# Designing a nanobody against a HigA family antidote protein

The target is a HigA family addiction module antidote protein from Brevundimonas.

Target sequence: MKRVVYPDRIQYRWTETDQVAKLAFPAHPGEIIRDEVLPAFGLSIVEVADALNVARPGFNNMLNGKRALTHEMALKIEAAFGVSAEMLTVAQNEYDLARARSRAREITAGIRKRAPFAA

Starting nanobody, numbered sequentially along the chain: QVQLQESGGGLVQAGGSLRLSCVASGRTVSDNLMVWFRQAPGKERKFVAAIMTALINYAESVKGRFTISRDNAKNTVHLQMNSLKPEDTAVYYCHSVDFRRGASYWGKGTQVTVSS

The predicted pose of the binder on its target:
């Protein structure tokens, strides 16, 4: 039985801060694991959840981008697979910031620019 | 920004060998996932081999004949292809995942042609 072709979906984009939200949106690290890592190694969600000693529903929500890849989860993934926990948490932070920037006008409504601090 | 460049393709007779290389330039490609795919004319792009840290996987059709390896000092991933068959004829693509940016990259591909 041949290995399954996996999707050619995620693209790298270099973007400016305000225009990032309109031009490119980074994938959630859980979605990268779901779409790139698990298929590349023939691993099921069940197998990995068991290996990480985590509940399947919560793990699946993380893989679908519905929950954050937490520091605890990052440490578990590092212990099992050797991917740096720092890299995973940075990836989650970049995703969270990109989402917040797409709502920047709403989030910063009513915020007044302060005078610059003296040099 | 990562750019990927494959090399090492060419024409070879059945039973021969080739060594493909994928060199990453720009920002360092970390110990994240690196994958070789291949695409025969009129077919979908198919998985060949993957490496991430110490994890390695191969498509069943290439096990025992192909070996993936990584040289982190040179930001290079290799695919050693032995006992080549006409069925191995394809364009071989290097694929890299960047967790931090939430993105992945493709090389332009290198042609491998195996004649009878």
């Amino acid at each position: 039985m041949k290995r399954v072709v996996y999707p050619d979906r995620i693209q790298y984009r270099w973007t400016e801060t305000d225009q990032v939200a309109k031009l490119a949106f980074p994938a959630h690290p859980g979605e990268i694991i779901r779409d790139e890592v698990l298929p590349a190694f023939g691993l099921s969600i069940v197998e990995v959840a068991d290996a990480l000693n985590v509940a399947r529903p919560g793990f699946n929500n993380m893989l679908n981008g519905k929950r954050a890849l937490t520091h605890e989860m990052a440490l578990k993934i590092e212990a099992a697979f050797g991917v740096s926990a720092e890299m995973l948490t940075v990836a989650q932070n970049e995703y969270d910031l990109a989402r917040a920037r797409s709502r920047a006008r709403e989030i910063t409504a009513g915020i007044r620019k302060r005078a610059p601090f003296a040099a | 920004q990562v750019q990927l460049q494959e090399s090492g393709g060419g024409l070879v007779q059945a039973g021969g060998s080739l060594r493909l290389s994928c060199v990453a330039s720009g920002r360092t490609v970390s110990d994240n996932l690196m994958v070789w795919f291949r695409q025969a004319p009129g077919k979908e792009r198919k998985f060949v081999a993957a490496i991430m840290t110490a994890l390695i996987n191969y498509a069943e059709s290439v096990k025992g004949r192909f070996t993936i390896s990584r040289d982190n000092a040179k930001n290079t991933v290799h695919l050693q292809m032995n006992s080549l068959k006409p069925e191995d004829t394809a364009v071989y693509y290097c694929h890299s995942v960047d967790f931090r940016r939430g993105a992945s990259y493709w090389g332009k591909g290198t042609q491998v042609t195996v004649s009878s």

All structures and effects on binding described here are computed predictions, not measurements.

## The binder's CDR3 and CDR2 loops

Round 1 makes the substitution F99R in CDR3, and predicted affinity falls sharply. In the starting design, which is the first template, Phe99 nestles among the target's Ile32, Ile33, Val37, Met87 and Leu88, all nonpolar helical residues. The arginine variant cannot be placed reliably on the target. A likely reason is that its charged group would give up water to enter a pocket with no compensating charge.

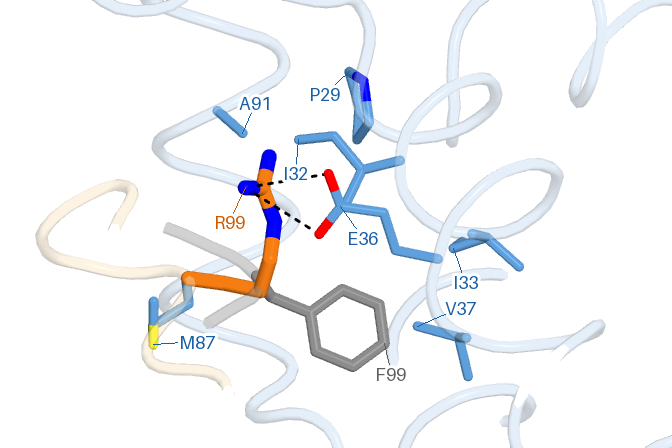
F99R near target Ile32, Ile33, Val37 and Met87, with the old side chain in gray, the new one in orange and target residues in blue. Only one of the repeated predictions is pictured each time, with dashes for its possible hydrogen bonds; a bond that most other predictions lack is treated as absent in the text.

Round 2 combines I56G in CDR2 with G102D in CDR3, for a large predicted loss. Binder Ile56 only grazes target Phe41, while Gly102 forms a backbone-to-backbone hydrogen bond with target Ala27. No dependable complex emerges for the variant. Aspartate may crowd that close backbone approach, or the new glycine may loosen CDR2.

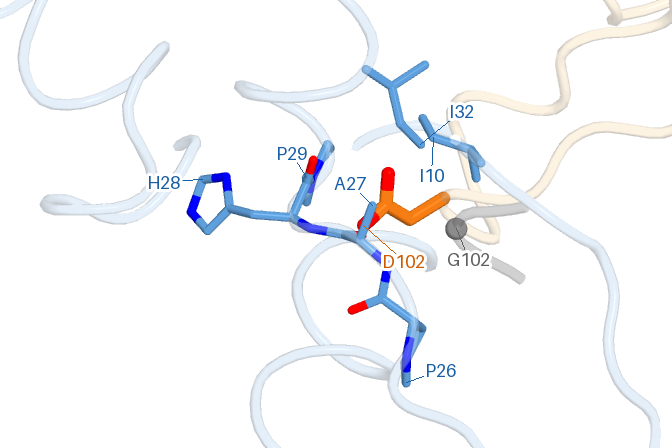
G102D superimposed near target Pro26, Ala27, His28 and Pro29.

With M52D and R101G, the round 3 variant is predicted to bind worse. Met52 in CDR2 lies against the target's Val37, Phe41 and Val83. Asp52, in a different binding pose, hydrogen bonds to the backbone and side chain of target Ser84 and touches Met87. In CDR3, Gly101 lacks even the faint contact that Arg101 has with target Pro26. The new polar bonds probably fail to repay the lost hydrophobic packing, although either substitution could contribute.

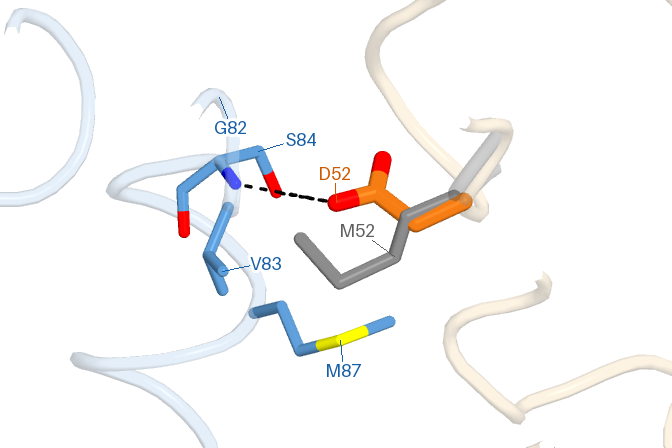
M52D in a superimposed view with target Gly82, Val83, Ser84 and Met87.

## CDR2 at the target's Phe41 and Phe81

Round 4 introduces L55Y and N57F, and predicted affinity is much lower. The template's Leu55 rests on target Phe41 and Phe81. Its Asn57 also touches Phe41 and hydrogen bonds to the backbone of target Ala40. The variant has no trustworthy pose. Phenylalanine cannot supply that side-chain hydrogen bond, and two added rings may overfill this part of the interface.

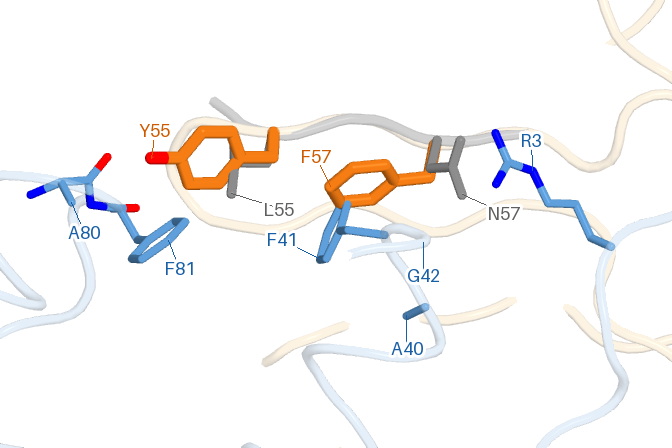
L55Y and N57F superimposed near target Ala40, Phe41, Gly42 and Phe81.

In round 5, L55E and R101T together lower predicted affinity. Glu55 still reaches the target's Phe41 and Phe81, and Thr101 gains a backbone hydrogen bond with target Ala27. The pose moves, however: binder Thr53 switches its hydrogen bond from the backbone of target Phe81 to that of Gly82, and binder Leu33 and Phe99 lose touch with target Val37 and Ile33, respectively. A carboxylate is a poor partner for two aromatic faces, which may explain part of the loss.

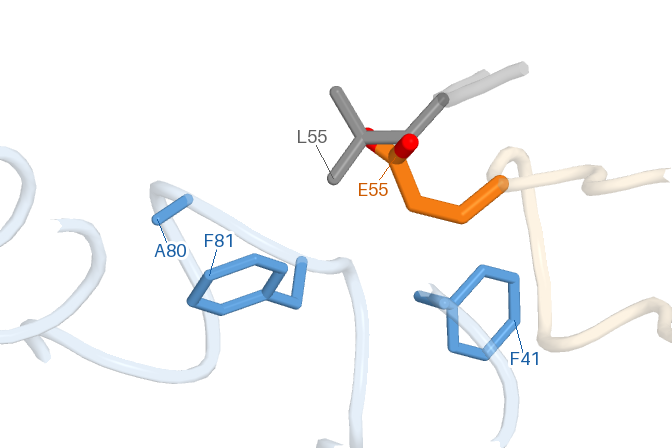
L55E beside target Phe41, Ala80 and Phe81.

## Around the target's Glu36 and Ala40

Round 6 tests S104D in CDR3, which is predicted to bind worse. Ser104 has only glancing contacts with the target's Gln11, Tyr12 and Glu36. Asp104 brings a negative charge close to Glu36, the pose shifts, and binder His95 loses its hydrogen bond to that glutamate. Repulsion is the likely cause, showing how a peripheral residue can disturb a neighbor's interaction.

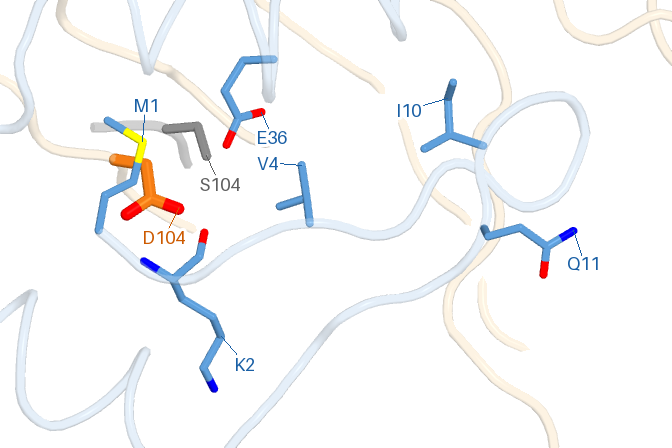
S104D near target Ile10, Gln11 and Glu36.

A50I, in round 7, brings a large predicted loss. The methyl group of Ala50 in CDR2 fits against target Phe41, whereas Ile50 meets Ala40 in a displaced pose. Binder Leu33 then loses the target's Val37, Ala40 and Phe41, and new contacts by Met52, Leu55 and Phe99 elsewhere do not make up for it. The position appears to have room for only a small side chain.

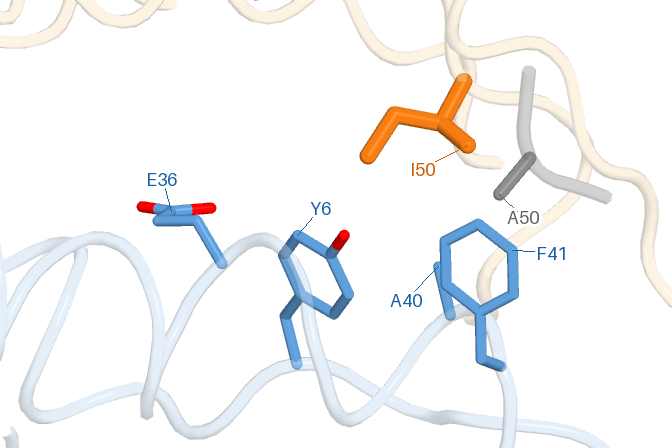
A50I beside target Glu36, Ala40 and Phe41.

Round 8 makes L33W in CDR1, and predicted affinity falls. Leu33 spans Glu36, Val37, Ala40 and Phe41 along one target helix. Trp33 keeps Val37 and Phe41 and reaches Val83, but gives up Glu36 and Ala40 as the nanobody adopts another pose. The rigid indole seems too large for the space that leucine fills.

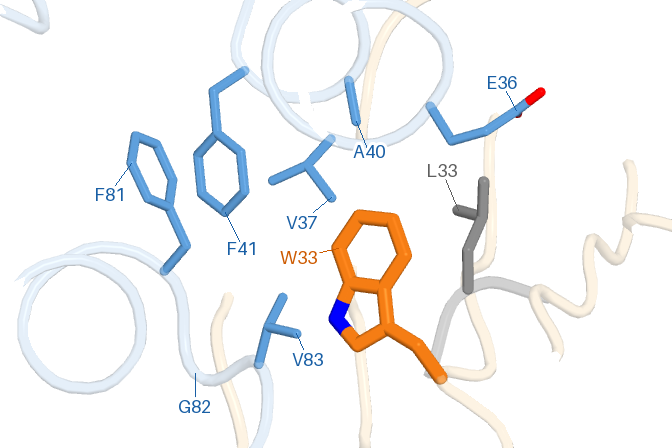
L33W among target Val37, Ala40, Phe41 and Val83.

Round 9 pairs M52Q with H95D, and the variant is predicted to bind far worse. Its placement is too uncertain for new contacts to be read. Glutamine puts a polar amide where Met52 meets the target's Val37, Phe41 and Val83, while aspartate replaces a CDR3 hydrogen-bond partner of target Glu36 with a like charge. Either change could account for the result.

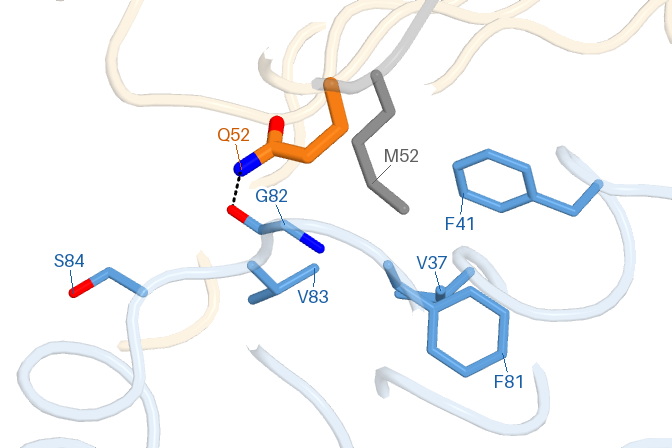
M52Q near target Val37, Phe41 and Val83.

In round 10, N57I alone causes a steep fall in predicted affinity and leaves no reliable pose. Isoleucine could in principle pack on target Phe41, but it cannot make the hydrogen bond from Asn57 to the backbone of target Ala40. That bond, or the compact shape of asparagine, seems to help locate CDR2. This substitution could also be enough to explain why a change at position 57 accompanies the loss in round 4.

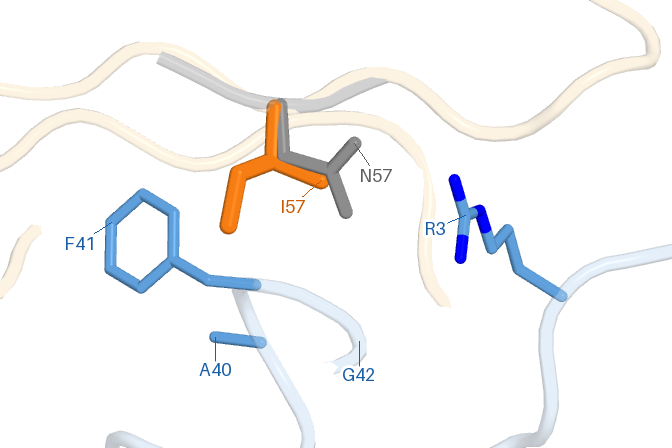
N57I superimposed near target Ala40, Phe41 and Gly42.

## The target's Met87 and neighboring helices

Round 11 makes F99L, and predicted affinity rises. In a shifted pose, Leu99 keeps the target's Ile32 and Met87 and adds Pro29, while giving up Ile33, Val37 and Leu88. Unlike arginine, leucine preserves the nonpolar character of the pocket, but the contacts do not show why it outperforms phenylalanine. This variant becomes the template.

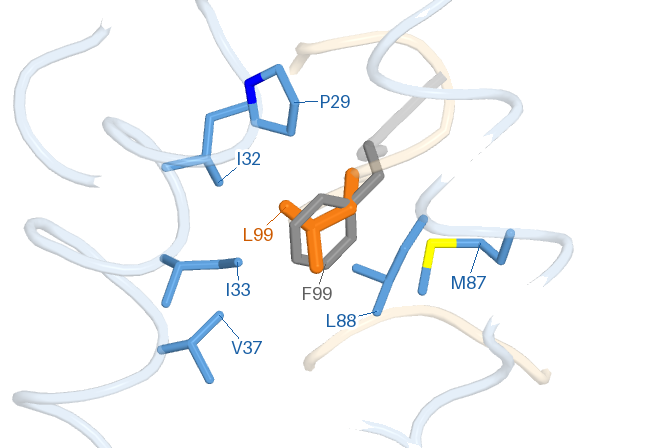
F99L in a superimposed view with target Pro29, Ile32, Ile33 and Met87.

Round 12 adds R27Y in CDR1 and R100Q in CDR3, and predicted affinity is lower. Tyr27 removes a positive charge near target Lys22 but finds no lasting contact of its own. Gln100 packs against the target's Met87 and Val90, just as Arg100 does. These contacts leave the loss unexplained, and the template keeps both arginines.

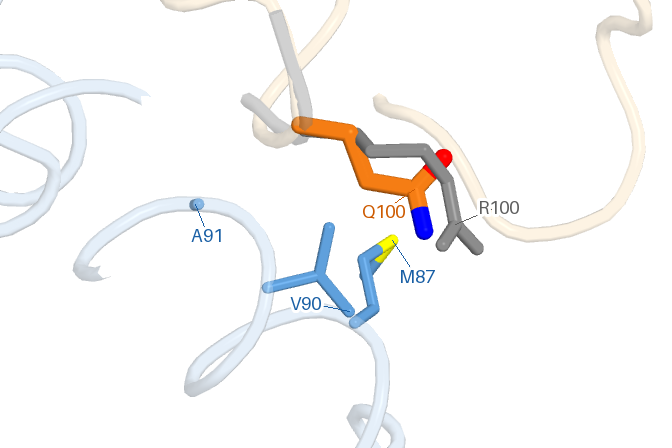
R100Q beside target Met87, Val90 and Ala91.

In round 13, D31E and L55M give a predicted gain. In CDR1, Asp31 hardly reaches target Met87, whereas the longer Glu31 packs against it, despite approaching the negative charge of target Glu86. Met55 retains leucine's contacts with target Phe41 and Phe81, and its flexible, polarizable side chain may suit those rings. The gain cannot be divided between the substitutions, and both enter the template.

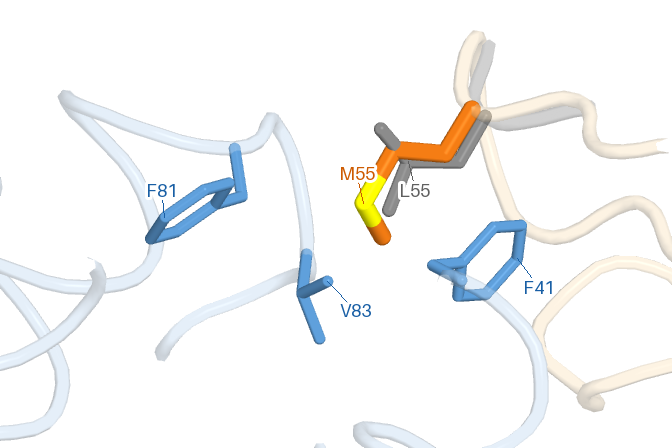
L55M beside target Phe41, Phe81 and Val83.

## Contacts along the target's Ala27 to Phe41

The round 14 variant, carrying N57H and G102P, is predicted to bind worse. His57 packs on the target's Ala40 and Phe41 but lacks the hydrogen bond to the Ala40 backbone. Gly102 only brushes target Leu23 and Ile32 in this template. Pro102 packs on Ala27 and Ile32, while binder Leu99 loses target Pro29. The missing bond fits the result for N57I, though proline's constraint on CDR3 may also matter.

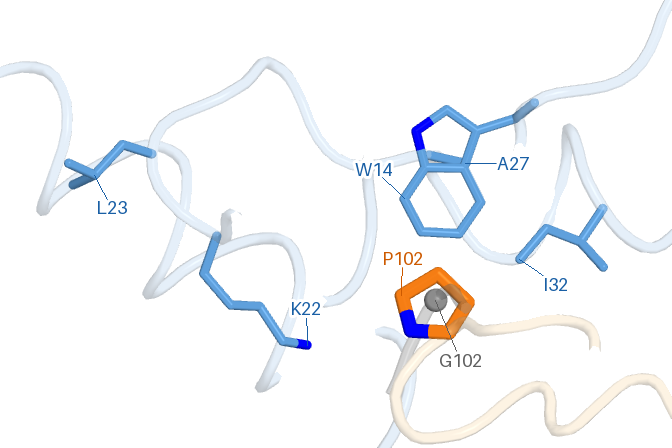
G102P near target Leu23, Ala27 and Ile32.

Round 15 tries E31Q with A50L, and predicted affinity drops steeply. Glutamine removes the charge from binder position 31, which lies against target Met87 and near Glu86, and leucine enlarges the side chain facing target Phe41. The variant yields no credible pose. Since A50I alone gives a large predicted loss, crowding at position 50 is the likelier cause.

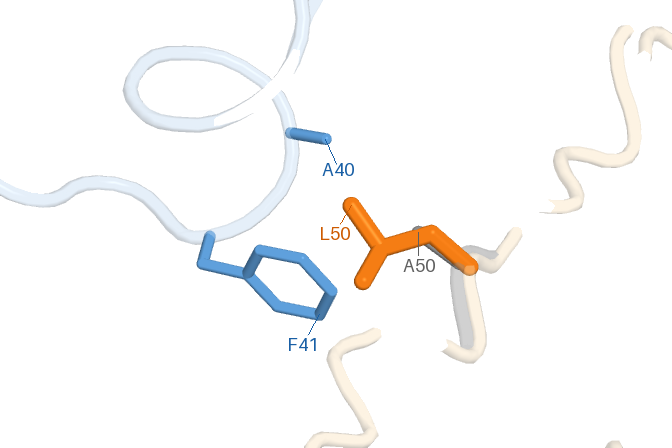
A50L superimposed near target Ala40 and Phe41.

With D98Y and L99W in round 16, the nanobody is predicted to bind better. Asp98 has no persistent target contact, and Tyr98 only skims target Ile32. Trp99 keeps leucine's contacts with the target's Pro29, Ile32 and Met87 and extends to Ile33, Val37, Val83 and Leu88. Elsewhere, binder Glu31 gains hydrogen bonds to the backbone and side chain of target Ser84, and Arg100 reaches target Glu94. Fuller occupation of the pocket is a plausible explanation, although removing the charge at position 98 may help too. Both substitutions pass into the template.

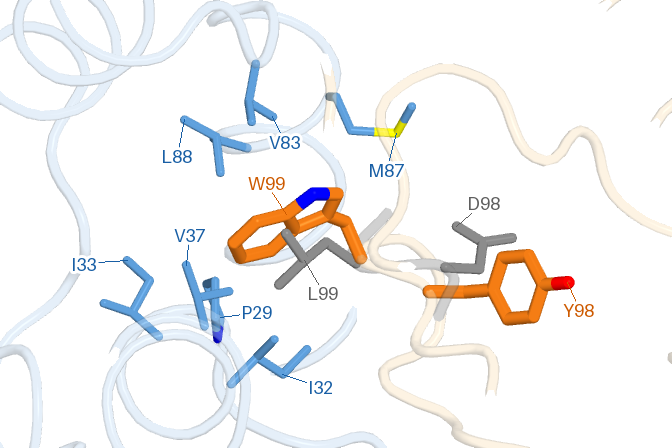
D98Y and L99W near target Pro29, Ile32, Val37, Met87 and Leu88.

## Hydrogen bonds to the target's Phe81, Ala40 and Glu36

Round 17 combines T53I and N57R in CDR2, for a large predicted loss. Thr53 hydrogen bonds to the backbone of target Phe81 and packs on Gly82 and Val83, while Asn57 bonds to the backbone of target Ala40. The variant cannot be positioned with any certainty. Isoleucine lacks threonine's hydroxyl, and arginine is probably too long to reproduce asparagine's geometry, so both anchors may be lost together.

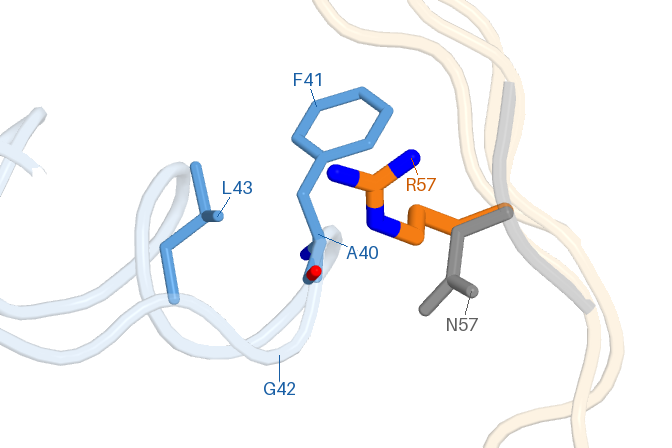
N57R superimposed near target Ala40, Phe41, Gly42 and Leu43.

Round 18 makes H95Y, and predicted affinity is essentially unchanged. Tyr95 hydrogen bonds to target Glu36, as His95 does, and also packs against it. Preserving the bond appears sufficient, with no evident benefit from the added contact. The template keeps histidine.

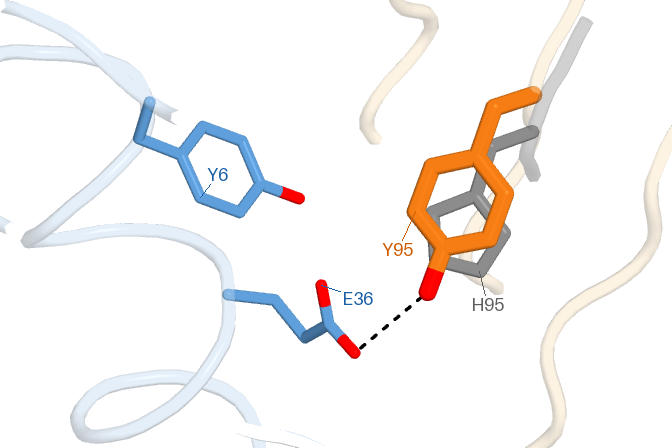
H95Y beside target Tyr6 and Glu36.

## What the predictions favor

The best design is the template from round 16. It differs from the start by D31E, L55M, D98Y and F99W, its modelled interface is confident, and its predicted affinity is much higher.

Final sequence: QVQLQESGGGLVQAGGSLRLSCVASGRTVSENLMVWFRQAPGKERKFVAAIMTAMINYAESVKGRFTISRDNAKNTVHLQMNSLKPEDTAVYYCHSVYWRRGASYWGKGTQVTVSS

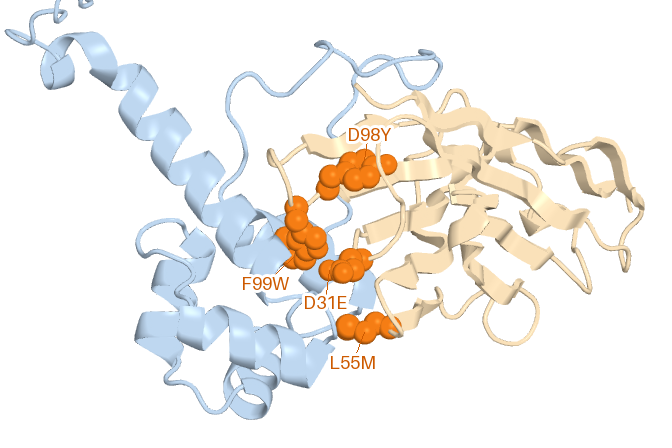
The whole final complex, with the target in pale blue, the binder in pale orange and side chains that differ from the start as orange spheres.

The predictions favor a nonpolar side chain at binder position 99, in the target pocket lined by Pro29, Ile32, Ile33, Val37, Val83, Met87 and Leu88. Tryptophan, introduced alongside Tyr98, fills it most fully. Around target Phe41, they favor a fitted hydrophobic surface: leucine at binder position 33, a small alanine at 50, methionine at 52, and methionine or leucine at 55.

Polar contacts surround this core. The favored design bonds Asn57 and Thr53 to the backbones of target Ala40 and Phe81, and position 95 offers histidine or tyrosine to target Glu36. Binder Glu31 hydrogen bonds to target Ser84, Arg100 forms a salt bridge with target Glu94, and Gly102 pairs with the backbone of target Ala27, though none of these last three is tested alone.

The predictions argue against placing charge on the nonpolar surfaces, bringing an acidic residue near target Glu36, enlarging binder positions 33 or 50, or replacing Asn57. Added bulk appears useful only where the target has room for it and the surrounding hydrogen bonds survive.